# Tuning a nanobody against S-adenosylmethionine decarboxylase proenzyme

The surface covered by this nanobody consisted of two helices and the neighbouring edge of a β-strand on S-adenosylmethionine decarboxylase proenzyme from Rhodobacterales.

Target sequence: MTLNTAAPHHHTNGLHLLIDLYNGSHLDDTARIEAAFHAIVEACGATLIRCHTHRFAPHGVTGVALLAESHISAHTWPEQGFAAFDVFMCGNTNPHAAIDVIKTYFESDDITVREVPRGR

Starting nanobody: QVQLQESGGGLVQAGGSLRLSCAASGYSISNFIMGWYRQAPGKEREFVAAITELDIPFYADSVKGRFTISRDNAKNTVYLQMNSLKPEDTAVYYCAALDVESSSGTRYWGQGTQVTVSS

Predicted starting complex, target first:
Amino acid sequence: MTLNTAAPHHHTNGLHLLIDLYNGSHLDDTARIEAAFHAIVEACGATLIRCHTHRFAPHGVTGVALLAESHISAHTWPEQGFAAFDVFMCGNTNPHAAIDVIKTYFESDDITVREVPRGR
Amino acid sequence: QVQLQESGGGLVQAGGSLRLSCAASGYSISNFIMGWYRQAPGKEREFVAAITELDIPFYADSVKGRFTISRDNAKNTVYLQMNSLKPEDTAVYYCAALDVESSSGTRYWGQGTQVTVSS
């Protein structure tokens, strides 16, 4: 057993956070969702290459942020107050910082997070 | 296009304090995420702190509890209060601005201000 290694024998390529937000506000606001992507990128120490959102009729927004460190995505159901986020990041980043950004931008503490290490 | 001018850097003893300012011109910073980054000799530039357009601050773990970021939109200025300074805080500090309405994440940078913490 190794208590402290610079190169763990289980190497992962990144951490994927699956984030479900309930009772959220502003979930149909594309400008707010894009601003949240920028804030997540800054808080997590990532690098944004480009983001895009698409608004559906009659409800909902889907969006992605392409990062040097992988990606962020969101899909919203404003009529239900529900949003699903993916925060997948590699490198020297802190993906958990996204959680408080999401709570603040969408005005809810009702959030569920699952963490999935990616890679072997 | 926003132009950024840092000030407030200098030489300070370990345990001391400095306050950095970053004055913006060209655009109002009210729709920008404003941040501070630093670069020590021989190291890559690293994140220090940011404050969002909703006034939500974020900090690197190495500075939490010692540094405070704030913004004054009326003066178009962002600040970094640095307390309990350590020699490892020695770096050139850069102000950065990110337009939250941009799809490409273009960041505008200041020229930097030197902070030197002596032991």
């Amino acid at each position: 057993m190794t208590l402290n290694t610079a190169a763990p024998h289980h190497h992962t390529n990144g951490l994927h956070l699956l984030i479900d937000l309930y009772n959220g506000s502003h979930l149909d606001d594309t400008a707010r969702i894009e601003a949240a992507f920028h804030a997540i990128v800054e808080a997590c120490g990532a690098t944004l290459i480009r983001c895009h959102t698409h608004r559906f009729a009659p409800h909902g927004v889907t969006g992605v942020a392409l990062l040097a460190e992988s990606h962020i995505s969101a899909h919203t159901w404003p009529e239900q107050g529900f949003a699903a986020f993916d925060v997948f990041m590699c490198g020297n980043t802190n993906p958990h910082a996204a959680i408080d950004v999401i709570k603040t931008y969408f005005e809810s503490d009702d959030i569920t997070v699952r963490e999935v290490p990616r890679g072997r | 296009q926003v132009q950024l001018q840092e000030s407030g850097g200098g030489l300070v003893q370990a345990g001391g304090s400095l306050r950095l300012s970053c004055a913006a011109s060209g655009y109002s910073i009210s729709n920008f995420i404003m941040g501070w980054y630093r670069q020590a000799p021989g190291k890559e530039r690293e994140f220090v702190a940011a404050i969002t357009e909703l006034d939500i601050p974020f900090y690197a773990d190495s500075v939490k509890g010692r540094f405070t970021i704030s913004r004054d939109n009326a003066k178009n200025t962002v600040y970094l209060q640095m307390n309990s300074l350590k020699p490892e805080d020695t770096a050139v500090y850069y102000c950065a601005a990110l337009d939250v309405e941009s799809s490409s994440g273009t960041r505008y940078w200041g020229q930097g201000t030197q902070v030197t913490v002596s032991s």

All structures and binding effects here were computed by a predictive model, and none was measured. Numbering is sequential along each chain, without an antibody scheme.

At the start, binder Ile33, Leu98 and Val100 gathered around target His38 on one helix, while binder Tyr37 and Arg107 engaged target Glu42. CDR2 covered the other helix near target Tyr105, and CDR3 reached the strand at target Cys51. Each step was compared with the parent, meaning the best design up to that point.

## 1. L54W+S103L

L54W+S103L ranked far worse than the parent. Binder Leu54 had rested against target Arg32 and Tyr105, and binder Ser103 had shared a backbone hydrogen bond with target Cys51. The variant could not be placed reliably. Added bulk may have been responsible, but the two mutations were not separated.

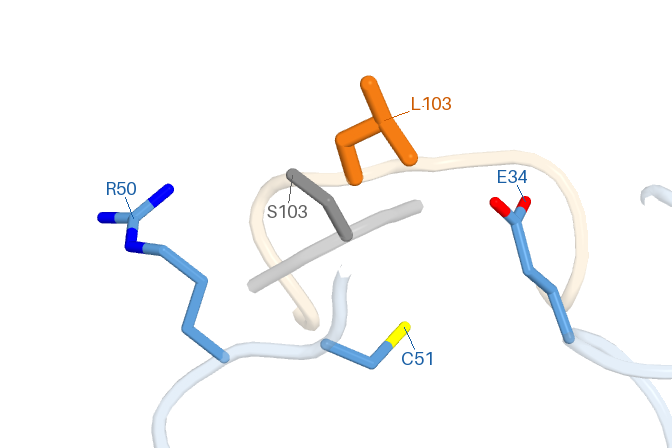
S103L laid onto the earlier design's pose, with the old side chain gray, the new one orange, and target Glu34, Arg50 and Cys51 blue. Only one of the repeated predictions is pictured each time, with dashes for its possible hydrogen bonds; the discussion ignores those that don't recur across predictions.

## 2. G105A

G105A was predicted to impair binding. Gly105 in CDR3 had only grazed target His38 and Leu48, yet adding a methyl group left the binding mode uncertain. The loop may need glycine's small size or backbone freedom.

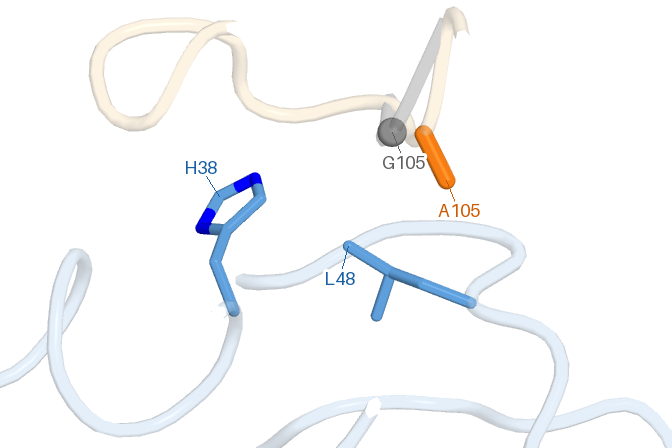
G105A beside target His38 and Leu48.

## 3. S104Y+G105I

With S104Y+G105I, predicted binding was weaker. Binder Ser104 had brushed target Leu48, Ile49 and Arg50, next to the light contacts of binder Gly105. Enlarging both CDR3 residues gave no dependable pose, and this step alone could not assign the blame.

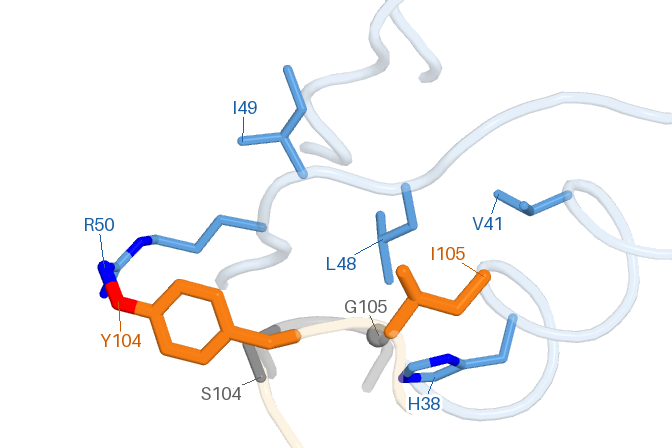
S104Y+G105I with target His38, Val41, Leu48, Ile49 and Arg50.

## 4. S104Y

S104Y alone ranked better and became the parent. Where serine had hardly reached the strand, tyrosine lay against target Arg50, and aromatic rings often pair well with arginine. This pointed to G105I as the liability in the previous step.

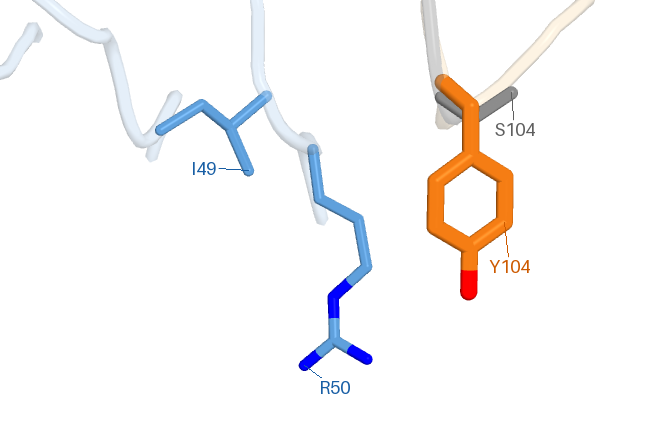
S104Y next to target Ile49 and Arg50.

## 5. G105Y

G105Y made predicted binding much weaker. Glycine's faint contacts with target His38 and Leu48 gave way to a complex with no clear arrangement. As with alanine and isoleucine, a side chain here probably crowded the interface or reshaped CDR3.

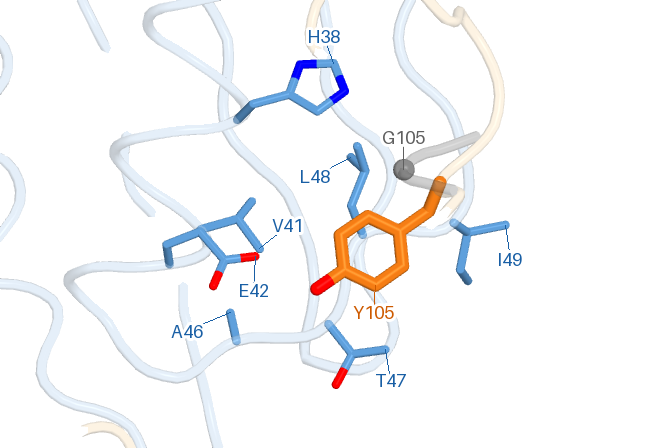
G105Y among target residues including His38, Glu42 and Leu48.

## 6. I33S

The CDR1 mutation I33S ranked far worse. Isoleucine had covered target His38 and Ala39, whereas the serine variant found no convincing position. A small polar group probably could not replace that nonpolar contact with the helix.

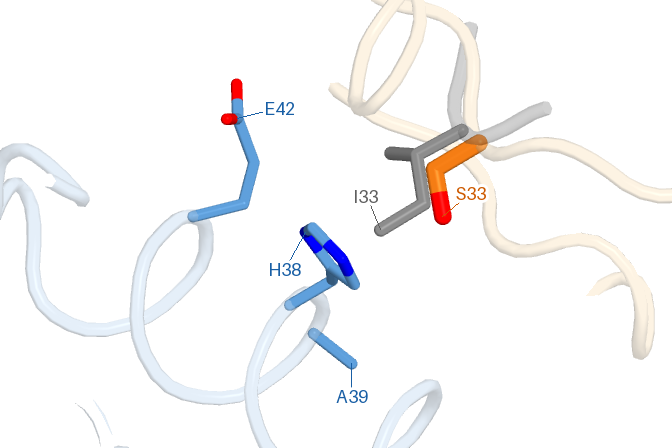
I33S laid onto the earlier design's pose, near target His38, Ala39 and Glu42.

## 7. I56L

I56L was predicted to improve binding greatly and was carried forward. In CDR2, isoleucine had touched target Thr104 and Tyr105. Leucine sat against target Val101 and Thr104 instead, and binder Thr52 gained a hydrogen bond to target Tyr105. Moving the side-chain branch away from the backbone may have let the loop settle more snugly on this helix.

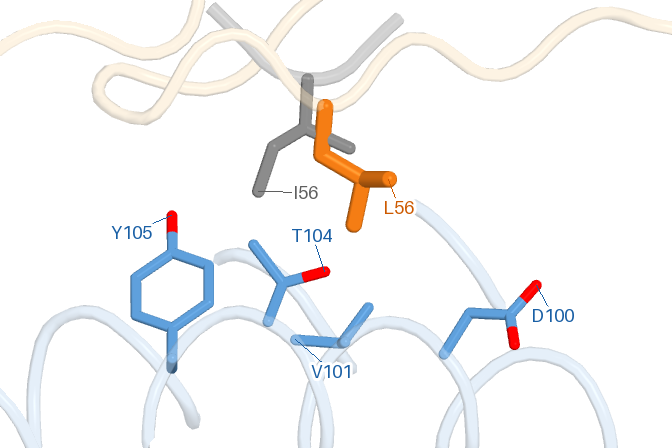
I56L with target Asp100, Val101, Thr104 and Tyr105.

## 8. V100E

Predicted binding was far weaker with V100E. Binder Val100 had nestled against target Ala35 and His38, and in this parent its backbone also hydrogen-bonded to that histidine. No reliable pose emerged with glutamate, plausibly because a longer, charged side chain is costly to bury there.

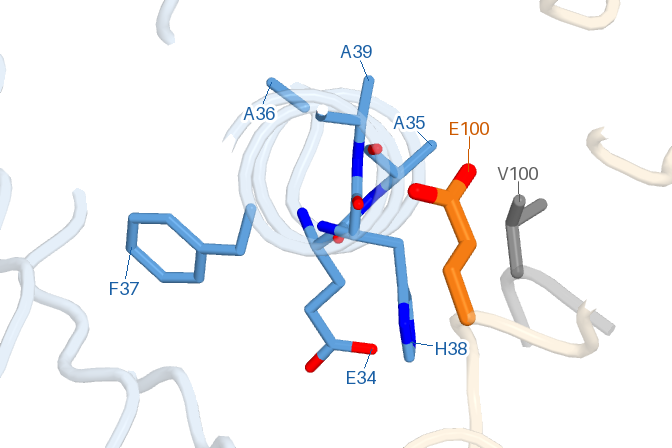
V100E laid onto the earlier design's pose, along target Glu34 through Ala39.

## 9. Y104W

Y104W left the ranking essentially unchanged, so tyrosine stayed. Both rings leaned on target Arg50, suggesting that tryptophan's extra surface had little more to offer.

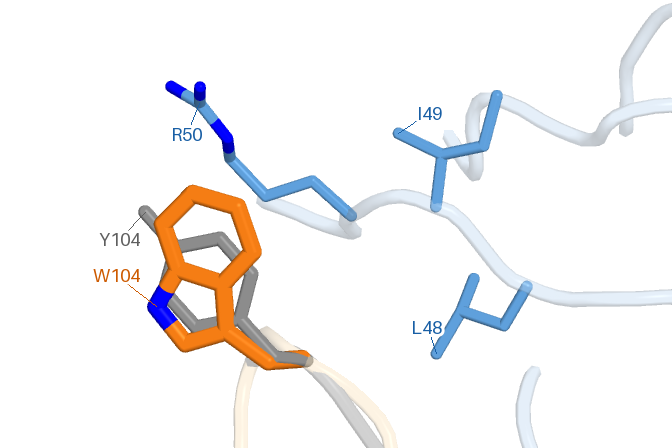
Y104W beside target Leu48, Ile49 and Arg50.

## 10. V100Q+Y104D

V100Q+Y104D was predicted to impair binding severely. It replaced the binder's valine at target Ala35 and His38 and its ring at target Arg50, and no trustworthy placement remained. Either polar substitution could have caused the loss.

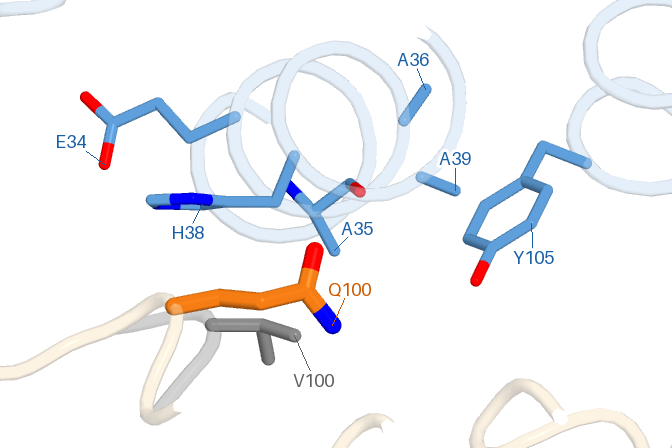
V100Q laid onto the earlier design's pose, with target Ala35, His38 and Tyr105 among the residues drawn.

## 11. F58Y

F58Y ranked far worse. Phe58 in CDR2, initially against target Val101, lay on target Ala43 in this parent. Tyrosine kept that contact, reached target Glu42 and hydrogen-bonded to the Ala43 backbone. These added contacts did not explain the drop, though removing water from a hydroxyl can cost more than a new bond repays.

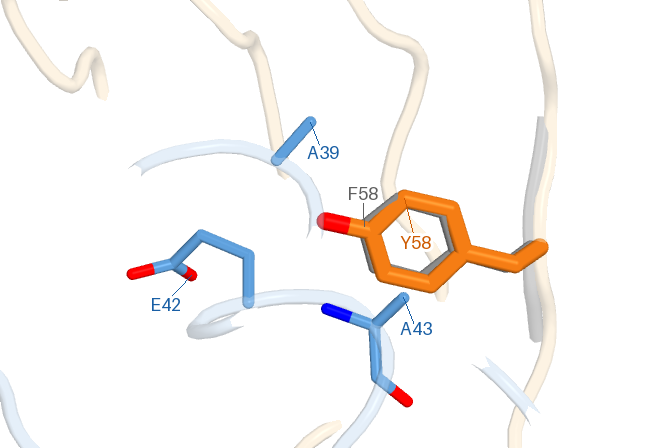
F58Y near target Ala39, Glu42 and Ala43.

## 12. E101R+Y104T

E101R+Y104T gave stronger predicted binding, and both mutations entered the parent. Neither glutamate nor arginine at binder position 101 held a steady target contact. Threonine gave up the ring's packing against target Arg50 and only skimmed target His38, Leu48 and Ile49, while binder Val100 lost its backbone hydrogen bond.

The contacts did not account for the gain. Altered loop shape or charge might have helped, but neither mutation could be credited alone.

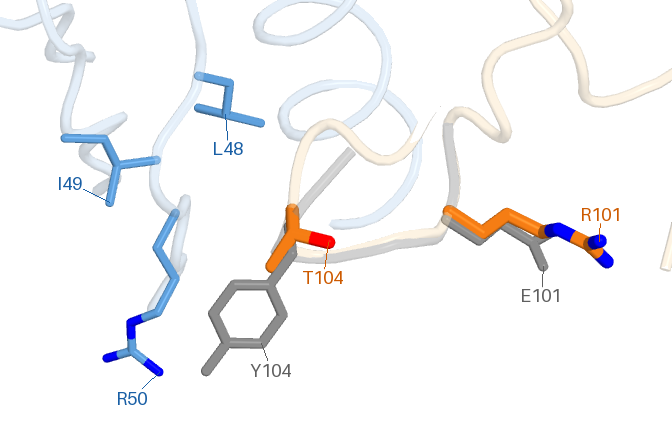
E101R+Y104T with target Leu48, Ile49 and Arg50.

## 13. L98H

L98H weakened predicted binding. Like leucine, the new CDR3 histidine lay against target His38. It also hydrogen-bonded to that residue, as did the backbone of binder Val100 once more. The extra bonds left the loss unexplained, although a nonpolar side chain may simply suit this spot better.

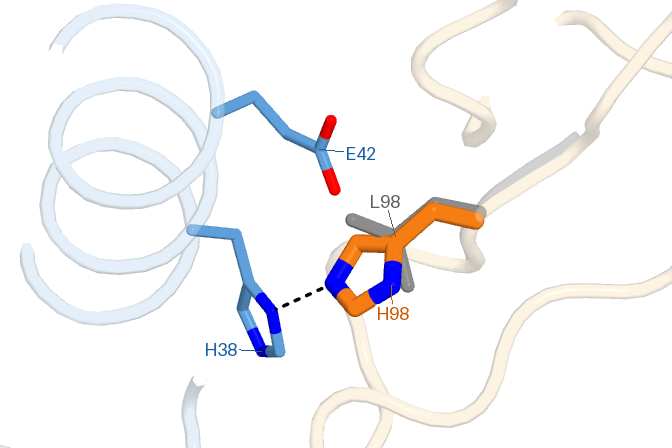
L98H beside target His38 and Glu42.

## 14. I33V

With I33V, the design ranked far worse. Binder Ile33 had spanned target His38, Ala39 and Glu42, but valine retained only Glu42. One carbon fewer apparently left it too short to fill the space over the helix.

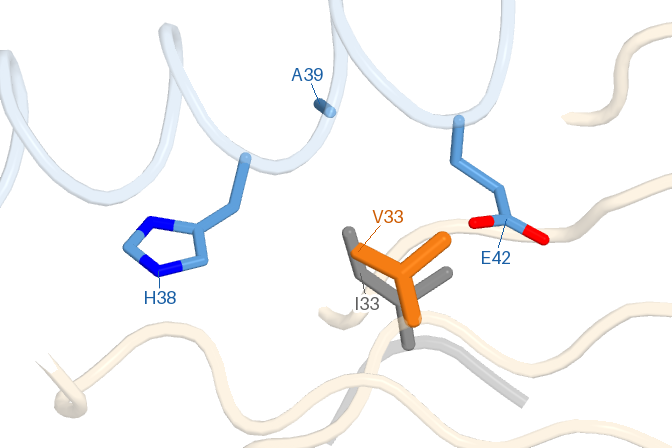
I33V facing target His38, Ala39 and Glu42.

## 15. L56I+S103P

L56I+S103P ranked worse. Binder residue 56 shifted from target Val101 and Thr104 back to Thr104 and Tyr105. Proline preserved the backbone bond to target Cys51, presumably through its carbonyl, and binder Val100 regained its bond to target His38. Given step 7, the return to isoleucine was the likely cost, but proline's effect was not isolated.

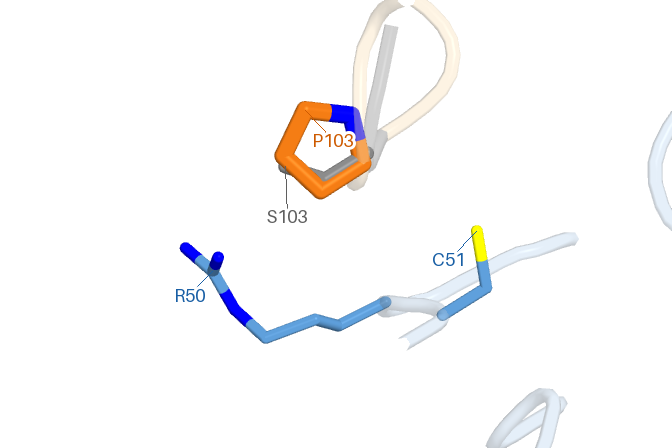
S103P alongside target Arg50 and Cys51.

## 16. S103D

Predicted binding was about the same with S103D, and the parent kept serine. Aspartate maintained the backbone bond to target Cys51, added packing against target Arg50 and Cys51, and formed a salt bridge with that arginine. Competition from water may have offset the ion pair's benefit.

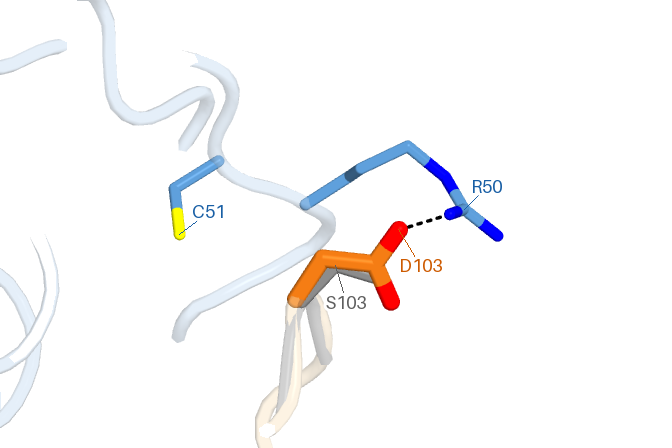
S103D with target Arg50 and Cys51.

## 17. I33V+T104S

I33V+T104S produced much weaker predicted binding. Valine again lost target His38 and Ala39, while serine kept only threonine's slight contacts with target Leu48 and Ile49. Elsewhere, binder Ala50 met target Glu42 and binder Arg107 hydrogen-bonded to the backbone of target Ala46, but binder Leu54 left target Arg32. Judging from step 14, I33V could have been enough to cause the drop.

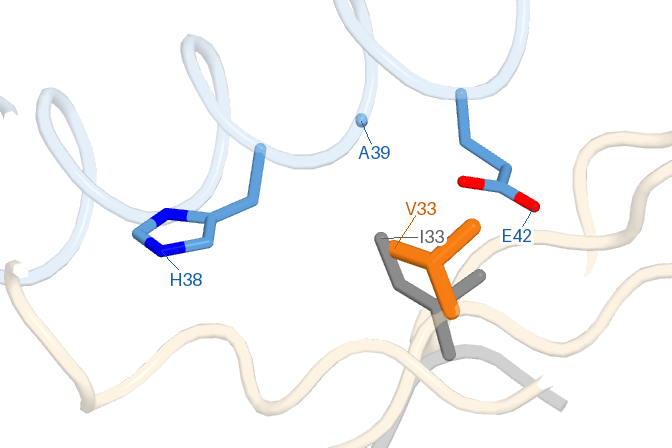
I33V near target His38, Ala39 and Glu42.

## 18. V100H

V100H ranked far worse. Histidine kept valine's packing against target Ala35 and His38 and added a backbone hydrogen bond to the latter, so no lost contact explained the result. Together with the glutamate and glutamine variants, it suggested a preference for a compact nonpolar residue.

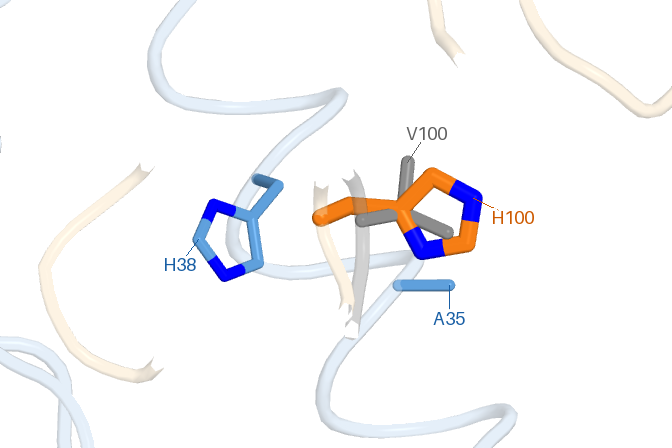
V100H beside target Ala35 and His38.

## What this target wants from a binder

The best design came from step 12. It carried I56L+E101R+S104T relative to the start, ranked far better, and had a confidently predicted interface.

Final nanobody: QVQLQESGGGLVQAGGSLRLSCAASGYSISNFIMGWYRQAPGKEREFVAAITELDLPFYADSVKGRFTISRDNAKNTVYLQMNSLKPEDTAVYYCAALDVRSSTGTRYWGQGTQVTVSS

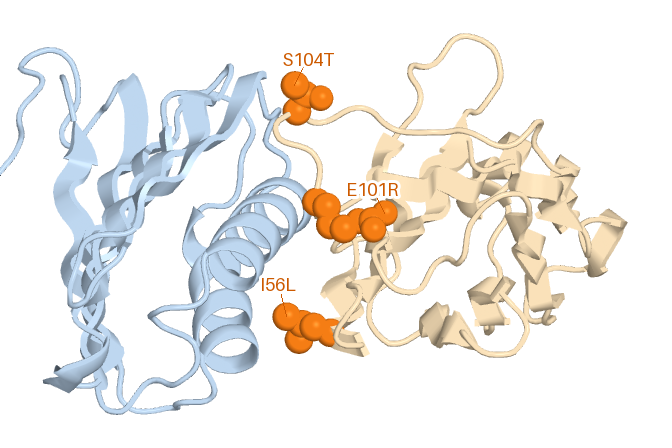
The final complex, with the target pale blue, the binder pale orange, and side chains that differ from the start as orange spheres.

On the helix bearing target His38, the predictions favored closely fitted aliphatic side chains at binder Ile33, Leu98 and Val100, with binder Phe58 against target Ala43. Binder Tyr37 and Arg107 supplied a hydrogen bond and a salt bridge to target Glu42, although neither was varied. On the other helix, leucine was preferred to isoleucine at binder position 56, while binder Thr52, Glu53 and Leu54 surrounded target Tyr105.

In CDR3, binder Ser102 and Ser103 used their backbones to hold target His38 and Cys51, respectively. Binder position 104 accepted an aromatic ring, or threonine when paired with Arg101, and glycine was favored over every replacement tried at binder position 105.

The predictions argued against shortening binder Ile33, adding a hydroxyl to Phe58, or putting polar residues in place of Leu98 or Val100. At these sites they favored nonpolar fit, even when a replacement offered more hydrogen bonds.